# Shaping a minibinder against a Marinomonas DUF7793 protein

The target, a DUF7793 domain-containing protein from an unclassified Marinomonas: MFLDDLPFGLFMEIEPNIMEVIINEGVQISRQQIEQMEQGLLQKYQDHPYSLLINRKNAYSHEHDALSRVAELKNVEAMAIIAYTDATAIAAKMHLLYSNNIQIFTDKASALNWLKQNQ

The starting binder, 79 residues long: SEREIRERYRAIDEVISVLSKLSPEEIAKRFSKEDLLDIYNFFSRLAEANIPELADLKASIEKILEKLRKALEVKDANQ

The predicted pose of the binder on its target:
């Protein structure tokens, strides 16, 4: 499964080994969609570590067991979540329950700098 | 590790603290439906799991769930 074939979001490598993810407005991400994303990431990066920049410019939600599945993504070195409102930042804090390699930012530049420091 | 456990509890406490200070109407205005659904589903799972490390938060979680349910009702009524 190629990342460009996934209809629920946009996937762009913006720096070597850093993949930006933008999920479409109104999507409720399922566990299966997270697994499809993982398959595409592993096809691209194979056994090499990579980092994710989750750009939450669109409002989307997770199914019950999808949130925990995000933290189980293979070979993820770090994950930066960009939240453009205080409300979205509060909602995104739930990811921190499942992993300590996730951090929330309010702008893309800060998120990218943090990801590059963790490479 | 002990640091990781403290960090996880702090995130939950922070979310509870913010939502406790707001009315259902204020929550409905401030949060997207998608963010509210995520928070509601997350706390619903915590309440069902009866995690021992979170036993001291159980009453707070139940109060937040009721408030979030009301906020979702307000949001649906305003569409």
């Amino acid at each position: 499964m190629f990342l460009d074939d996934l209809p629920f979001g946009l996937f762009m490598e913006i720096e070597p080994n850093i993949m930006e993810v933008i999920i479409n407005e109104g999507v409720q991400i399922s566990r299966q969609q997270i697994e499809q994303m993982e398959q595409g990431l592993l096809q691209k990066y194979q056994d090499h570590p990579y980092s994710l920049l989750i750009n939450r410019k669109n409002a989307y939600s997770h199914e019950h067991d999808a949130l925990s599945r995000v933290a189980e993504l293979k070979n993820v070195e770090a994950m930066a979540i960009i939240a453009y409102t205080d409300a979205t930042a509060i909602a995104a804090k739930m990811h921190l329950l499942y992993s300590n390699n996730i951090q929330i930012f309010t702008d893309k530049a800060s998120a990218l700098n943090w990801l590059k420091q963790n490479q | 590790s002990e640091r990781e456990i403290r960090e996880r509890y702090r995130a939950i406490d922070e979310v509870i603290s913010v939502l406790s200070k707001l009315s259902p109407e204020e929550i409905a205005k401030r949060f997207s439906k998608e963010d509210l659904l995520d928070i509601y589903n997350f706390f619903s799972r915590l309440a069902e799991a009866n995690i021992p490390e979170l036993a001291d938060l159980k009453a707070s979680i139940e109060k937040i769930l009721e408030k979030l349910r009301k906020a979702l009702e307000v949001k649906d009524a305003n569409q």

The site on the target has a helical part, from Ala87 to Tyr98, and a neighbouring loop that includes Arg56, Tyr60, His62 and His64. The binder's first helix lies against the helical part, while its third helix spans both.

All structures and binding effects here come from calculation, not experiment. Each mutant of the binder is built on and compared with the baseline, the best design so far.

## The target's loop around Tyr60

Q: Should we worry that glutamate 4 to arginine, valine 15 to leucine and glutamate 34 to arginine might harm binding?

A: Yes, binding is predicted to worsen, so the baseline stays. The binder's Arg4 loses the glutamate's hydrogen bond to the target's Asn100. Leu15 still meets target Ile90, and Arg34 adds a hydrogen bond to the backbone of target Gly26. Elsewhere, binder Asp38 loses its salt bridge to target Arg56. This mutant alone cannot apportion the blame.

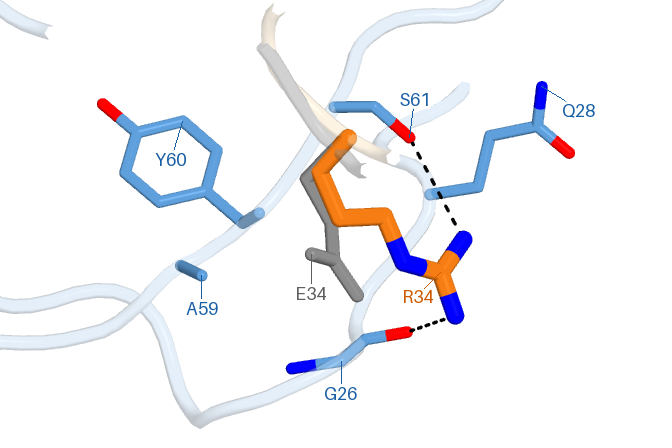
Glutamate 34 to arginine, with the old side chain gray, the new one orange, and target residues including Gly26, Tyr60 and Ser61 blue. Throughout, dashed lines are the polar contacts of just the one model drawn; some don't hold up in repeat predictions, and the text doesn't count them.

Q: Which binds more tightly, the baseline or a mutant with arginine 30 to lysine, aspartate 38 to leucine and asparagine 41 to serine?

A: The baseline, by a wide predicted margin. Binder Asp38 pairs with the target's Arg56 and hydrogen-bonds to its His62, through both backbone and side chain. Leucine can do neither, and rests against target Leu67 and Ala91 instead. Positions 30 and 41 only graze the target, so position 38 is the likeliest cause, though it is not isolated.

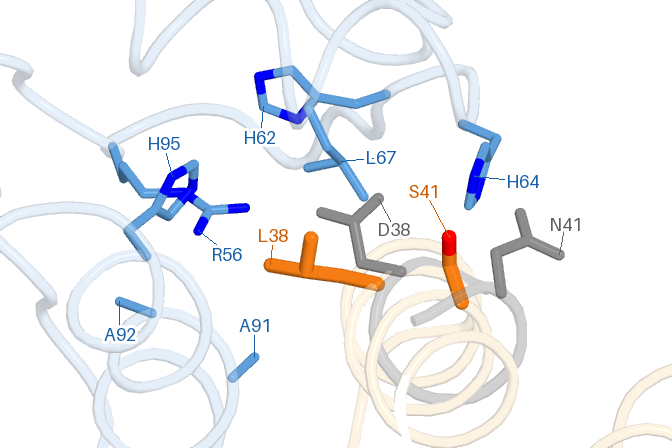
Aspartate 38 to leucine and asparagine 41 to serine, with the target's Arg56, His62, His64 and Leu67.

Q: If we introduce only glutamate 34 to arginine, should the binder improve?

A: No, expect a decline. Arginine keeps the contacts with the target's Ala59, Tyr60 and Ser61 and adds a hydrogen bond to its Gly26 backbone, so the contacts do not explain the loss. Perhaps a positive charge is unwelcome beside a loop that already carries Arg56.

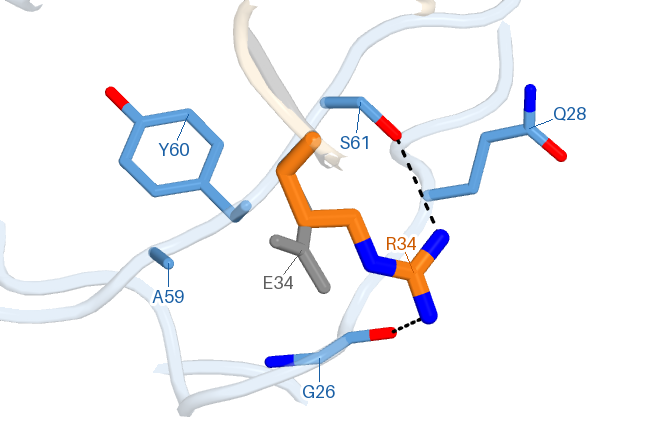
Glutamate 34 to arginine, with the target's Gly26, Ala59, Tyr60 and Ser61.

## Around the target's Thr88 and Ile90

Q: Is there reason to fear combining glutamate 34 to alanine, aspartate 35 to serine and arginine 45 to glutamine?

A: Yes, predicted binding is far worse. The original side chains reach the target's Tyr60, Thr88 and His64 respectively, spanning much of the site. The mutant cannot be placed reliably on the target, so we have no new contacts to interpret.

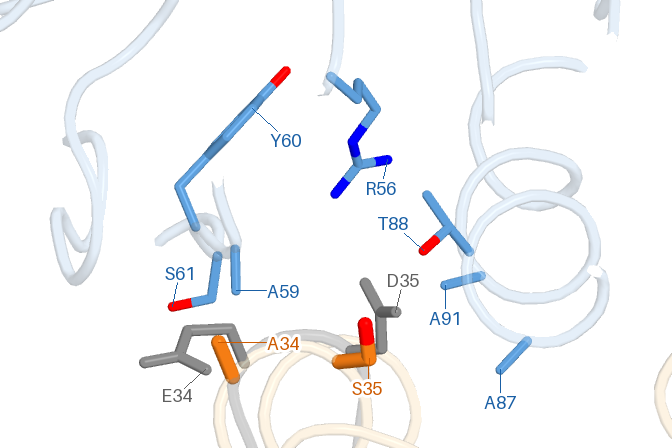
Glutamate 34 to alanine and aspartate 35 to serine, with the target's Arg56, Tyr60 and Thr88.

Q: Compare aspartate 35 to serine alone with the baseline: which holds the target better?

A: The baseline is predicted to, by far. Binder Asp35 forms a salt bridge with the target's Arg56, hydrogen-bonds to its Thr88 and fits against its Thr88 and Ala91. Serine merely brushes that alanine, and the bridge from binder Asp38 to target Arg56 also goes. Serine may be too small to fill this space.

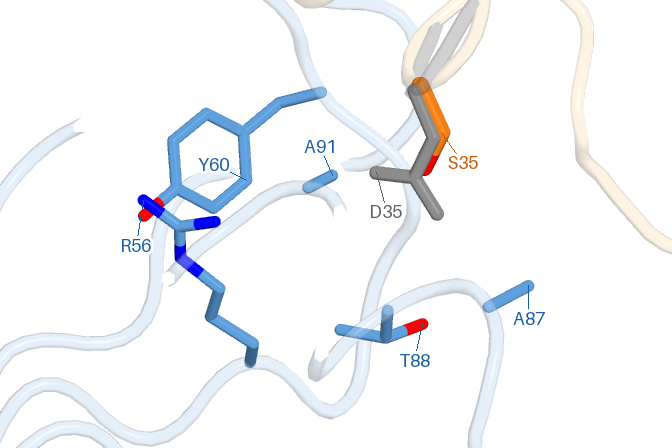
Aspartate 35 to serine, with the target's Arg56, Thr88 and Ala91.

Q: Would valine 18 to asparagine improve the binder?

A: No, expect no meaningful change, and valine stays. Either side chain lies against the target's Ile90, suggesting that this contact tolerates a polar group. Binder Glu4 lets go of target Asn100, and binder Asp38 loses its salt bridge, without evident cost.

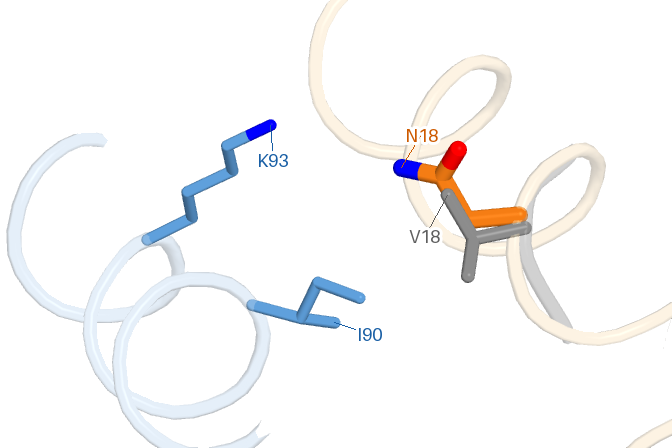
Valine 18 to asparagine, with the target's Ile90 and Lys93.

Q: Might phenylalanine 31 to tyrosine, aspartate 35 to serine and arginine 45 to lysine damage binding?

A: Yes, it is predicted to fall sharply. Binder Tyr31 preserves the contacts with target Ala87 and Ile90, while Lys45 touches target His64 without arginine's hydrogen bond. Ser35 again makes only glancing contact, and its effect alone could account for a drop this large.

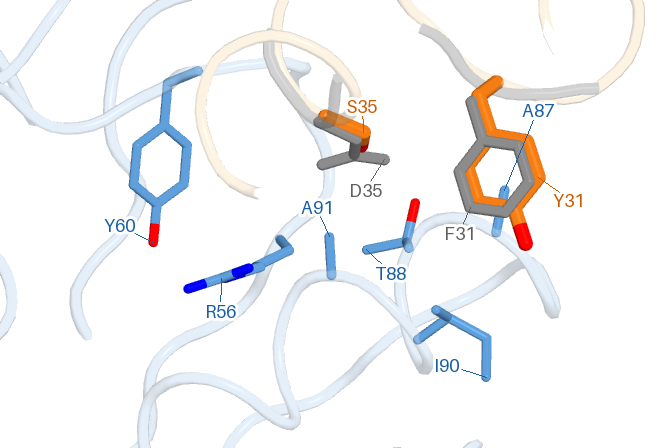
Aspartate 35 to serine and phenylalanine 31 to tyrosine, with the target's Arg56, Ala87, Thr88 and Ile90.

Q: Which is tighter, the baseline or a mutant with valine 15 to tryptophan, phenylalanine 31 to valine and aspartate 38 to leucine?

A: The baseline, as modelled. The mutant sits differently on the target. Its Trp15 extends beyond valine's contact with target Ile90 to reach Lys93, Met94 and Leu97, and its Val31 moves to that same leucine. Leu38, however, has none of the aspartate's polar bonds. More contact at one position need not make a better interface.

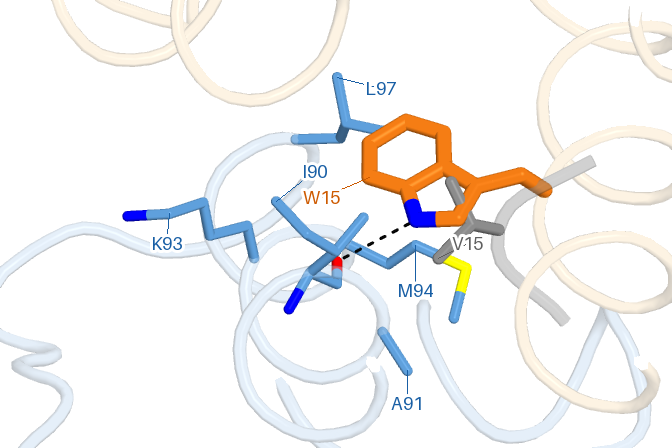
Valine 15 to tryptophan, with the old binder laid onto the new pose beside the target's Ile90, Lys93, Met94 and Leu97.

Q: Should we expect a gain from arginine 8 to methionine, phenylalanine 31 to histidine and glutamate 34 to tyrosine?

A: No, expect a steep decline. Methionine cannot reproduce the hydrogen bond from binder Arg8 to the backbone of target Leu97, and histidine is a more polar partner for target Ala87 and Ile90. No trustworthy arrangement of the complex emerges, so these explanations remain guesses.

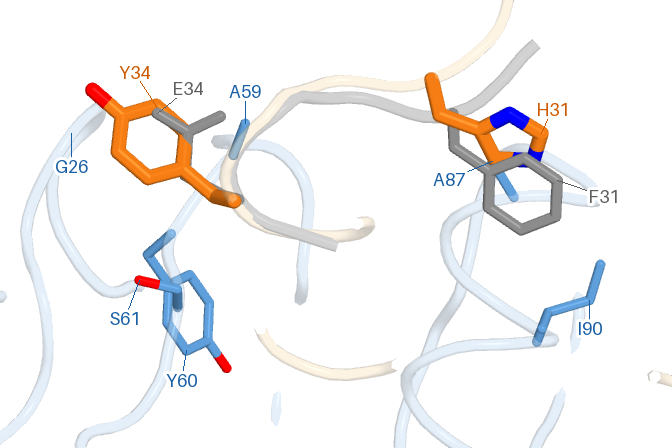
Glutamate 34 to tyrosine and phenylalanine 31 to histidine, with the target's Tyr60, Ala87 and Ile90.

## Along the binder's third helix

Q: Should glutamate 34 to glutamine worry us?

A: No, it seems to leave predicted binding alone, and the baseline stands. Glutamine keeps the contacts with the target's Ala59, Tyr60 and Ser61, reaches its Gly26 and hydrogen-bonds to its Ser61. The negative charge appears dispensable here.

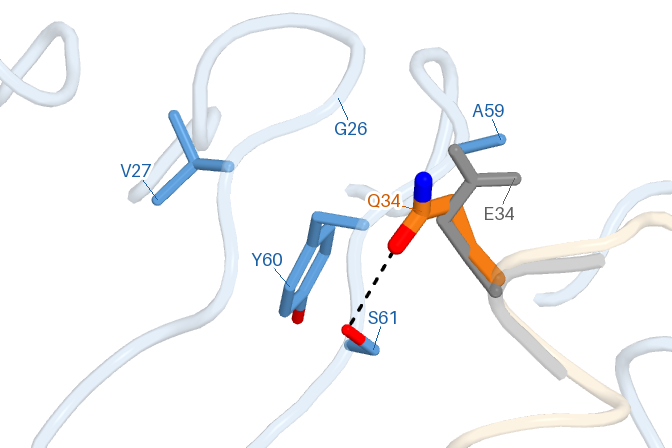
Glutamate 34 to glutamine, with the target's Gly26, Ala59, Tyr60 and Ser61.

Q: Set arginine 45 to asparagine against the baseline: which binds more tightly?

A: Neither; they are computed to be about equivalent, so arginine stays. Asparagine gives up contact with the target's Asp65 but retains the hydrogen bond to its His64 backbone, a job that a shorter donor can apparently do.

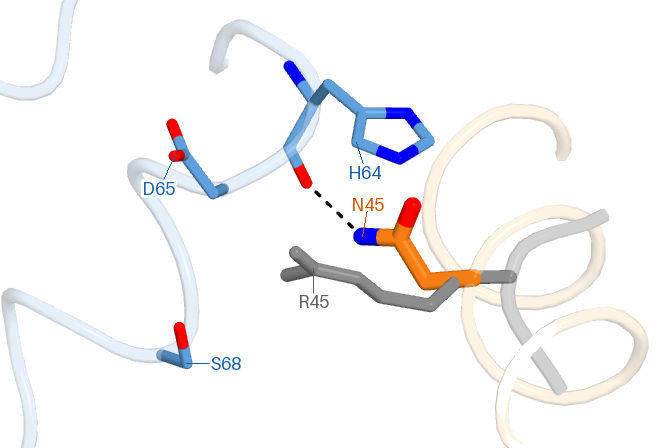
Arginine 45 to asparagine, with the target's His64, Asp65 and Ser68.

Q: If we change glutamate 34 to aspartate, does the binder improve?

A: No, expect much the same binding, with no change of baseline. The shorter acid still lies along the target's Ala59, Tyr60 and Ser61, so glutamate's extra reach seems unnecessary.

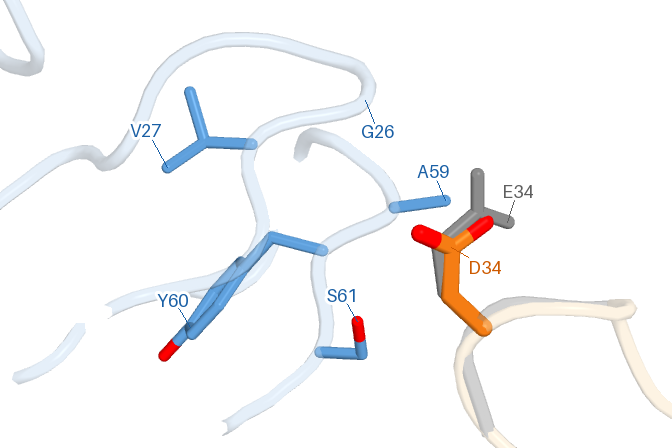
Glutamate 34 to aspartate, with the target's Ala59, Tyr60 and Ser61.

Q: Could aspartate 35 to leucine wreck binding?

A: No, it is predicted to enhance it, and this mutant becomes the baseline. Leucine gives up the salt bridge to the target's Arg56 and the hydrogen bond to its Thr88, and nestles against its Ala87 and Thr88. Given serine's result, filling this spot seems to matter more than charge, and leucine avoids the cost of stripping water from an acid. Nearby, binder Asn41 gains a hydrogen bond to the backbone of target His62, while binder Arg45 loses its bond to target His64.

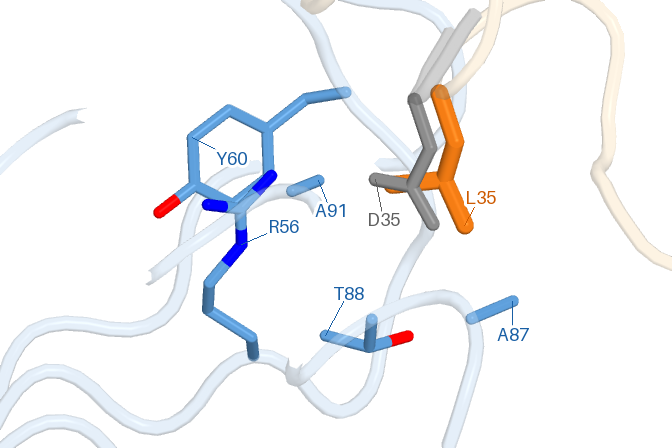
Aspartate 35 to leucine, with the target's Arg56, Ala87, Thr88 and Ala91.

## From the target's Lys93 and Tyr98 across to His64

Q: Which binds better, the new baseline or a mutant adding glutamate 14 to tyrosine, phenylalanine 31 to glutamine and leucine 37 to methionine?

A: Neither has a predicted edge, and the mutations are not kept. The binder adopts a different placement, with Tyr14 against the target's His62, Leu67, Ala91 and Met94, whereas glutamate pairs with its Lys93. Position 31 moves from target Ala87 and Ile90 to Leu97, and Met37 finds no lasting partner. Similar outcomes can hide different interfaces.

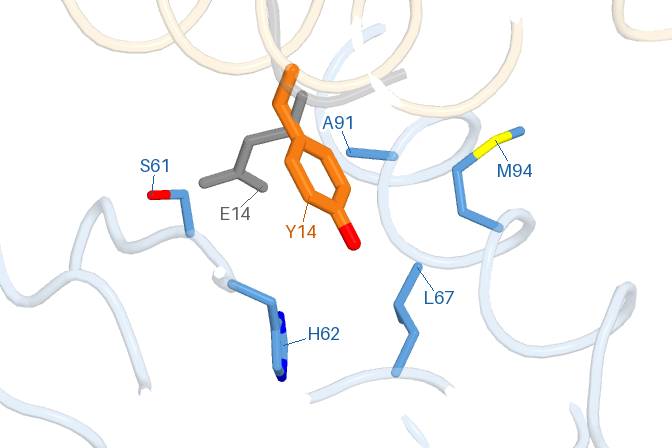
Glutamate 14 to tyrosine, with the old binder laid onto the new pose beside the target's His62, Leu67, Ala91 and Met94.

Q: If we introduce phenylalanine 42 to glutamine, should binding strengthen?

A: Yes, improvement is expected, and Gln42 joins Leu35 in the baseline. Glutamine keeps the ring's contacts with the target's Leu67, Met94, Leu97 and Tyr98, and adds hydrogen bonds to that tyrosine and to the backbone of target His64. The amide probably satisfies polar groups at the rim of an otherwise greasy patch.

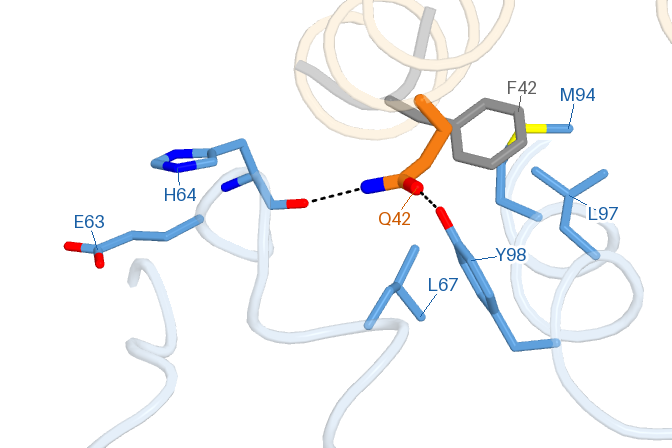
Phenylalanine 42 to glutamine, with the target's His64, Leu67, Met94, Leu97 and Tyr98.

Q: Should we be uneasy about arginine 8 to methionine, glutamate 14 to alanine and arginine 45 to methionine?

A: Yes, computed binding is much worse. In the baseline, these residues respectively hydrogen-bond to the target's Leu97 backbone, pair with its Lys93, and hydrogen-bond to its His64 backbone and Tyr98. Nonpolar replacements are ill suited to those roles, but the mutant has no dependable placement and no single mutation can be blamed.

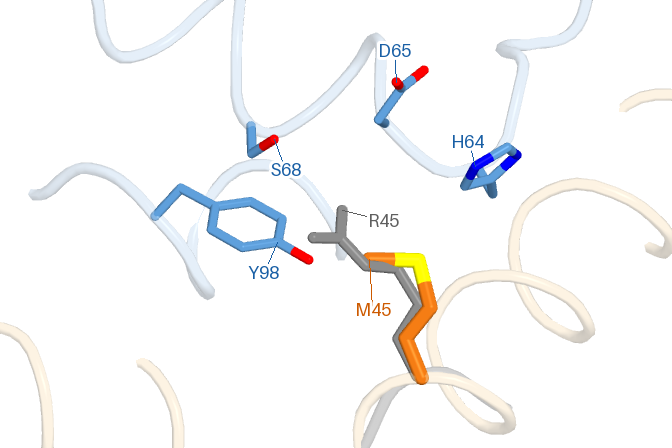
Arginine 45 to methionine, with the mutant laid onto the earlier design's pose beside the target's His64, Asp65 and Tyr98.

Q: Between arginine 10 to histidine and the baseline, which grips more tightly?

A: The baseline, by a large predicted margin. Neither side chain makes sustained contact with the target, yet the binder shifts position. The contacts do not explain this result.

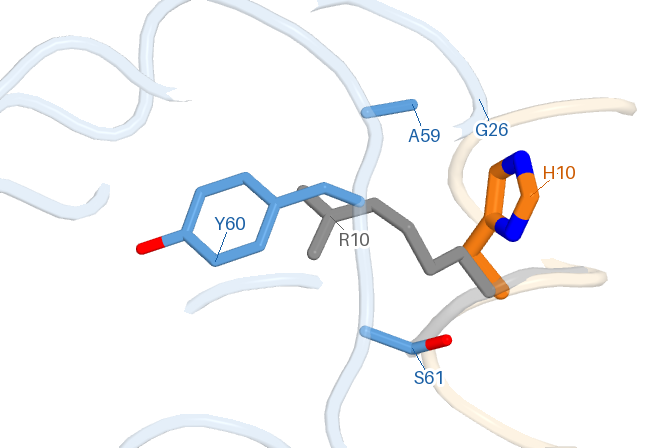
Arginine 10 to histidine, with the old binder laid onto the new pose and the target's Gly26, Ala59, Tyr60 and Ser61 drawn.

Q: Would asparagine 41 to threonine, arginine 45 to lysine and isoleucine 51 to proline improve the binder?

A: Yes, a gain is expected, and all three enter the baseline. Thr41 trades a hydrogen bond to the backbone of target His62 for contact with target His64. Lys45 keeps arginine's hydrogen bonds and adds a salt bridge to target Asp65. Position 51, in a binder loop, has no consistent target contact before or after. The salt bridge is a plausible contributor, but the credit belongs to the set.

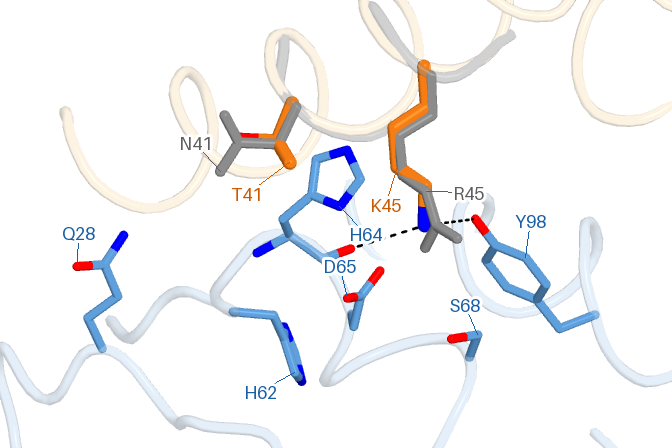
Arginine 45 to lysine and asparagine 41 to threonine, with the target's His62, His64, Asp65 and Tyr98.

## The whole interface

The best design carries Leu35, Thr41, Gln42, Lys45 and Pro51. It is predicted to bind far better than the start, and its interface is modelled with confidence.

Its sequence: SEREIRERYRAIDEVISVLSKLSPEEIAKRFSKELLLDIYTQFSKLAEANPPELADLKASIEKILEKLRKALEVKDANQ

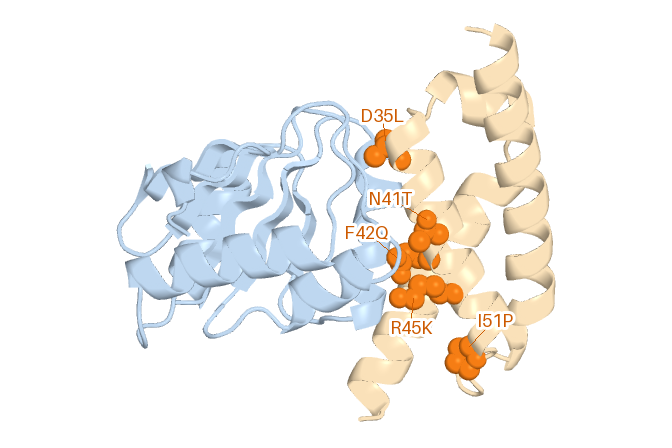
The final complex, with the target pale blue, the binder pale orange and the side chains that differ from the start as orange spheres.

The predictions favor a binder that covers the target's helix with nonpolar side chains and meets its loop with polar ones. The binder's Ile12, Val15, Phe31, Ile39, Phe43 and Leu46 supply the cover, flanked by Arg8 and Glu14, which bond to the target's Leu97 backbone and Lys93.

The clearest preferences lie on the binder's third helix. Position 35 does best with leucine's nonpolar bulk against target Ala87 and Thr88, and position 42 with a glutamine that both fits the patch and hydrogen-bonds to target Tyr98. Evidence from combined mutations also supports an aspartate at 38, facing target Arg56 and His62, and a hydrogen-bond donor at 45, where the final lysine reaches target His64 and Asp65. Position 34 accepts either acid or glutamine.

The predictions disfavor serine at 35, arginine at 34 and histidine at 10. Less certainly, they argue against leucine at 38 and against stripping the polar groups from positions 8, 14 and 45 together.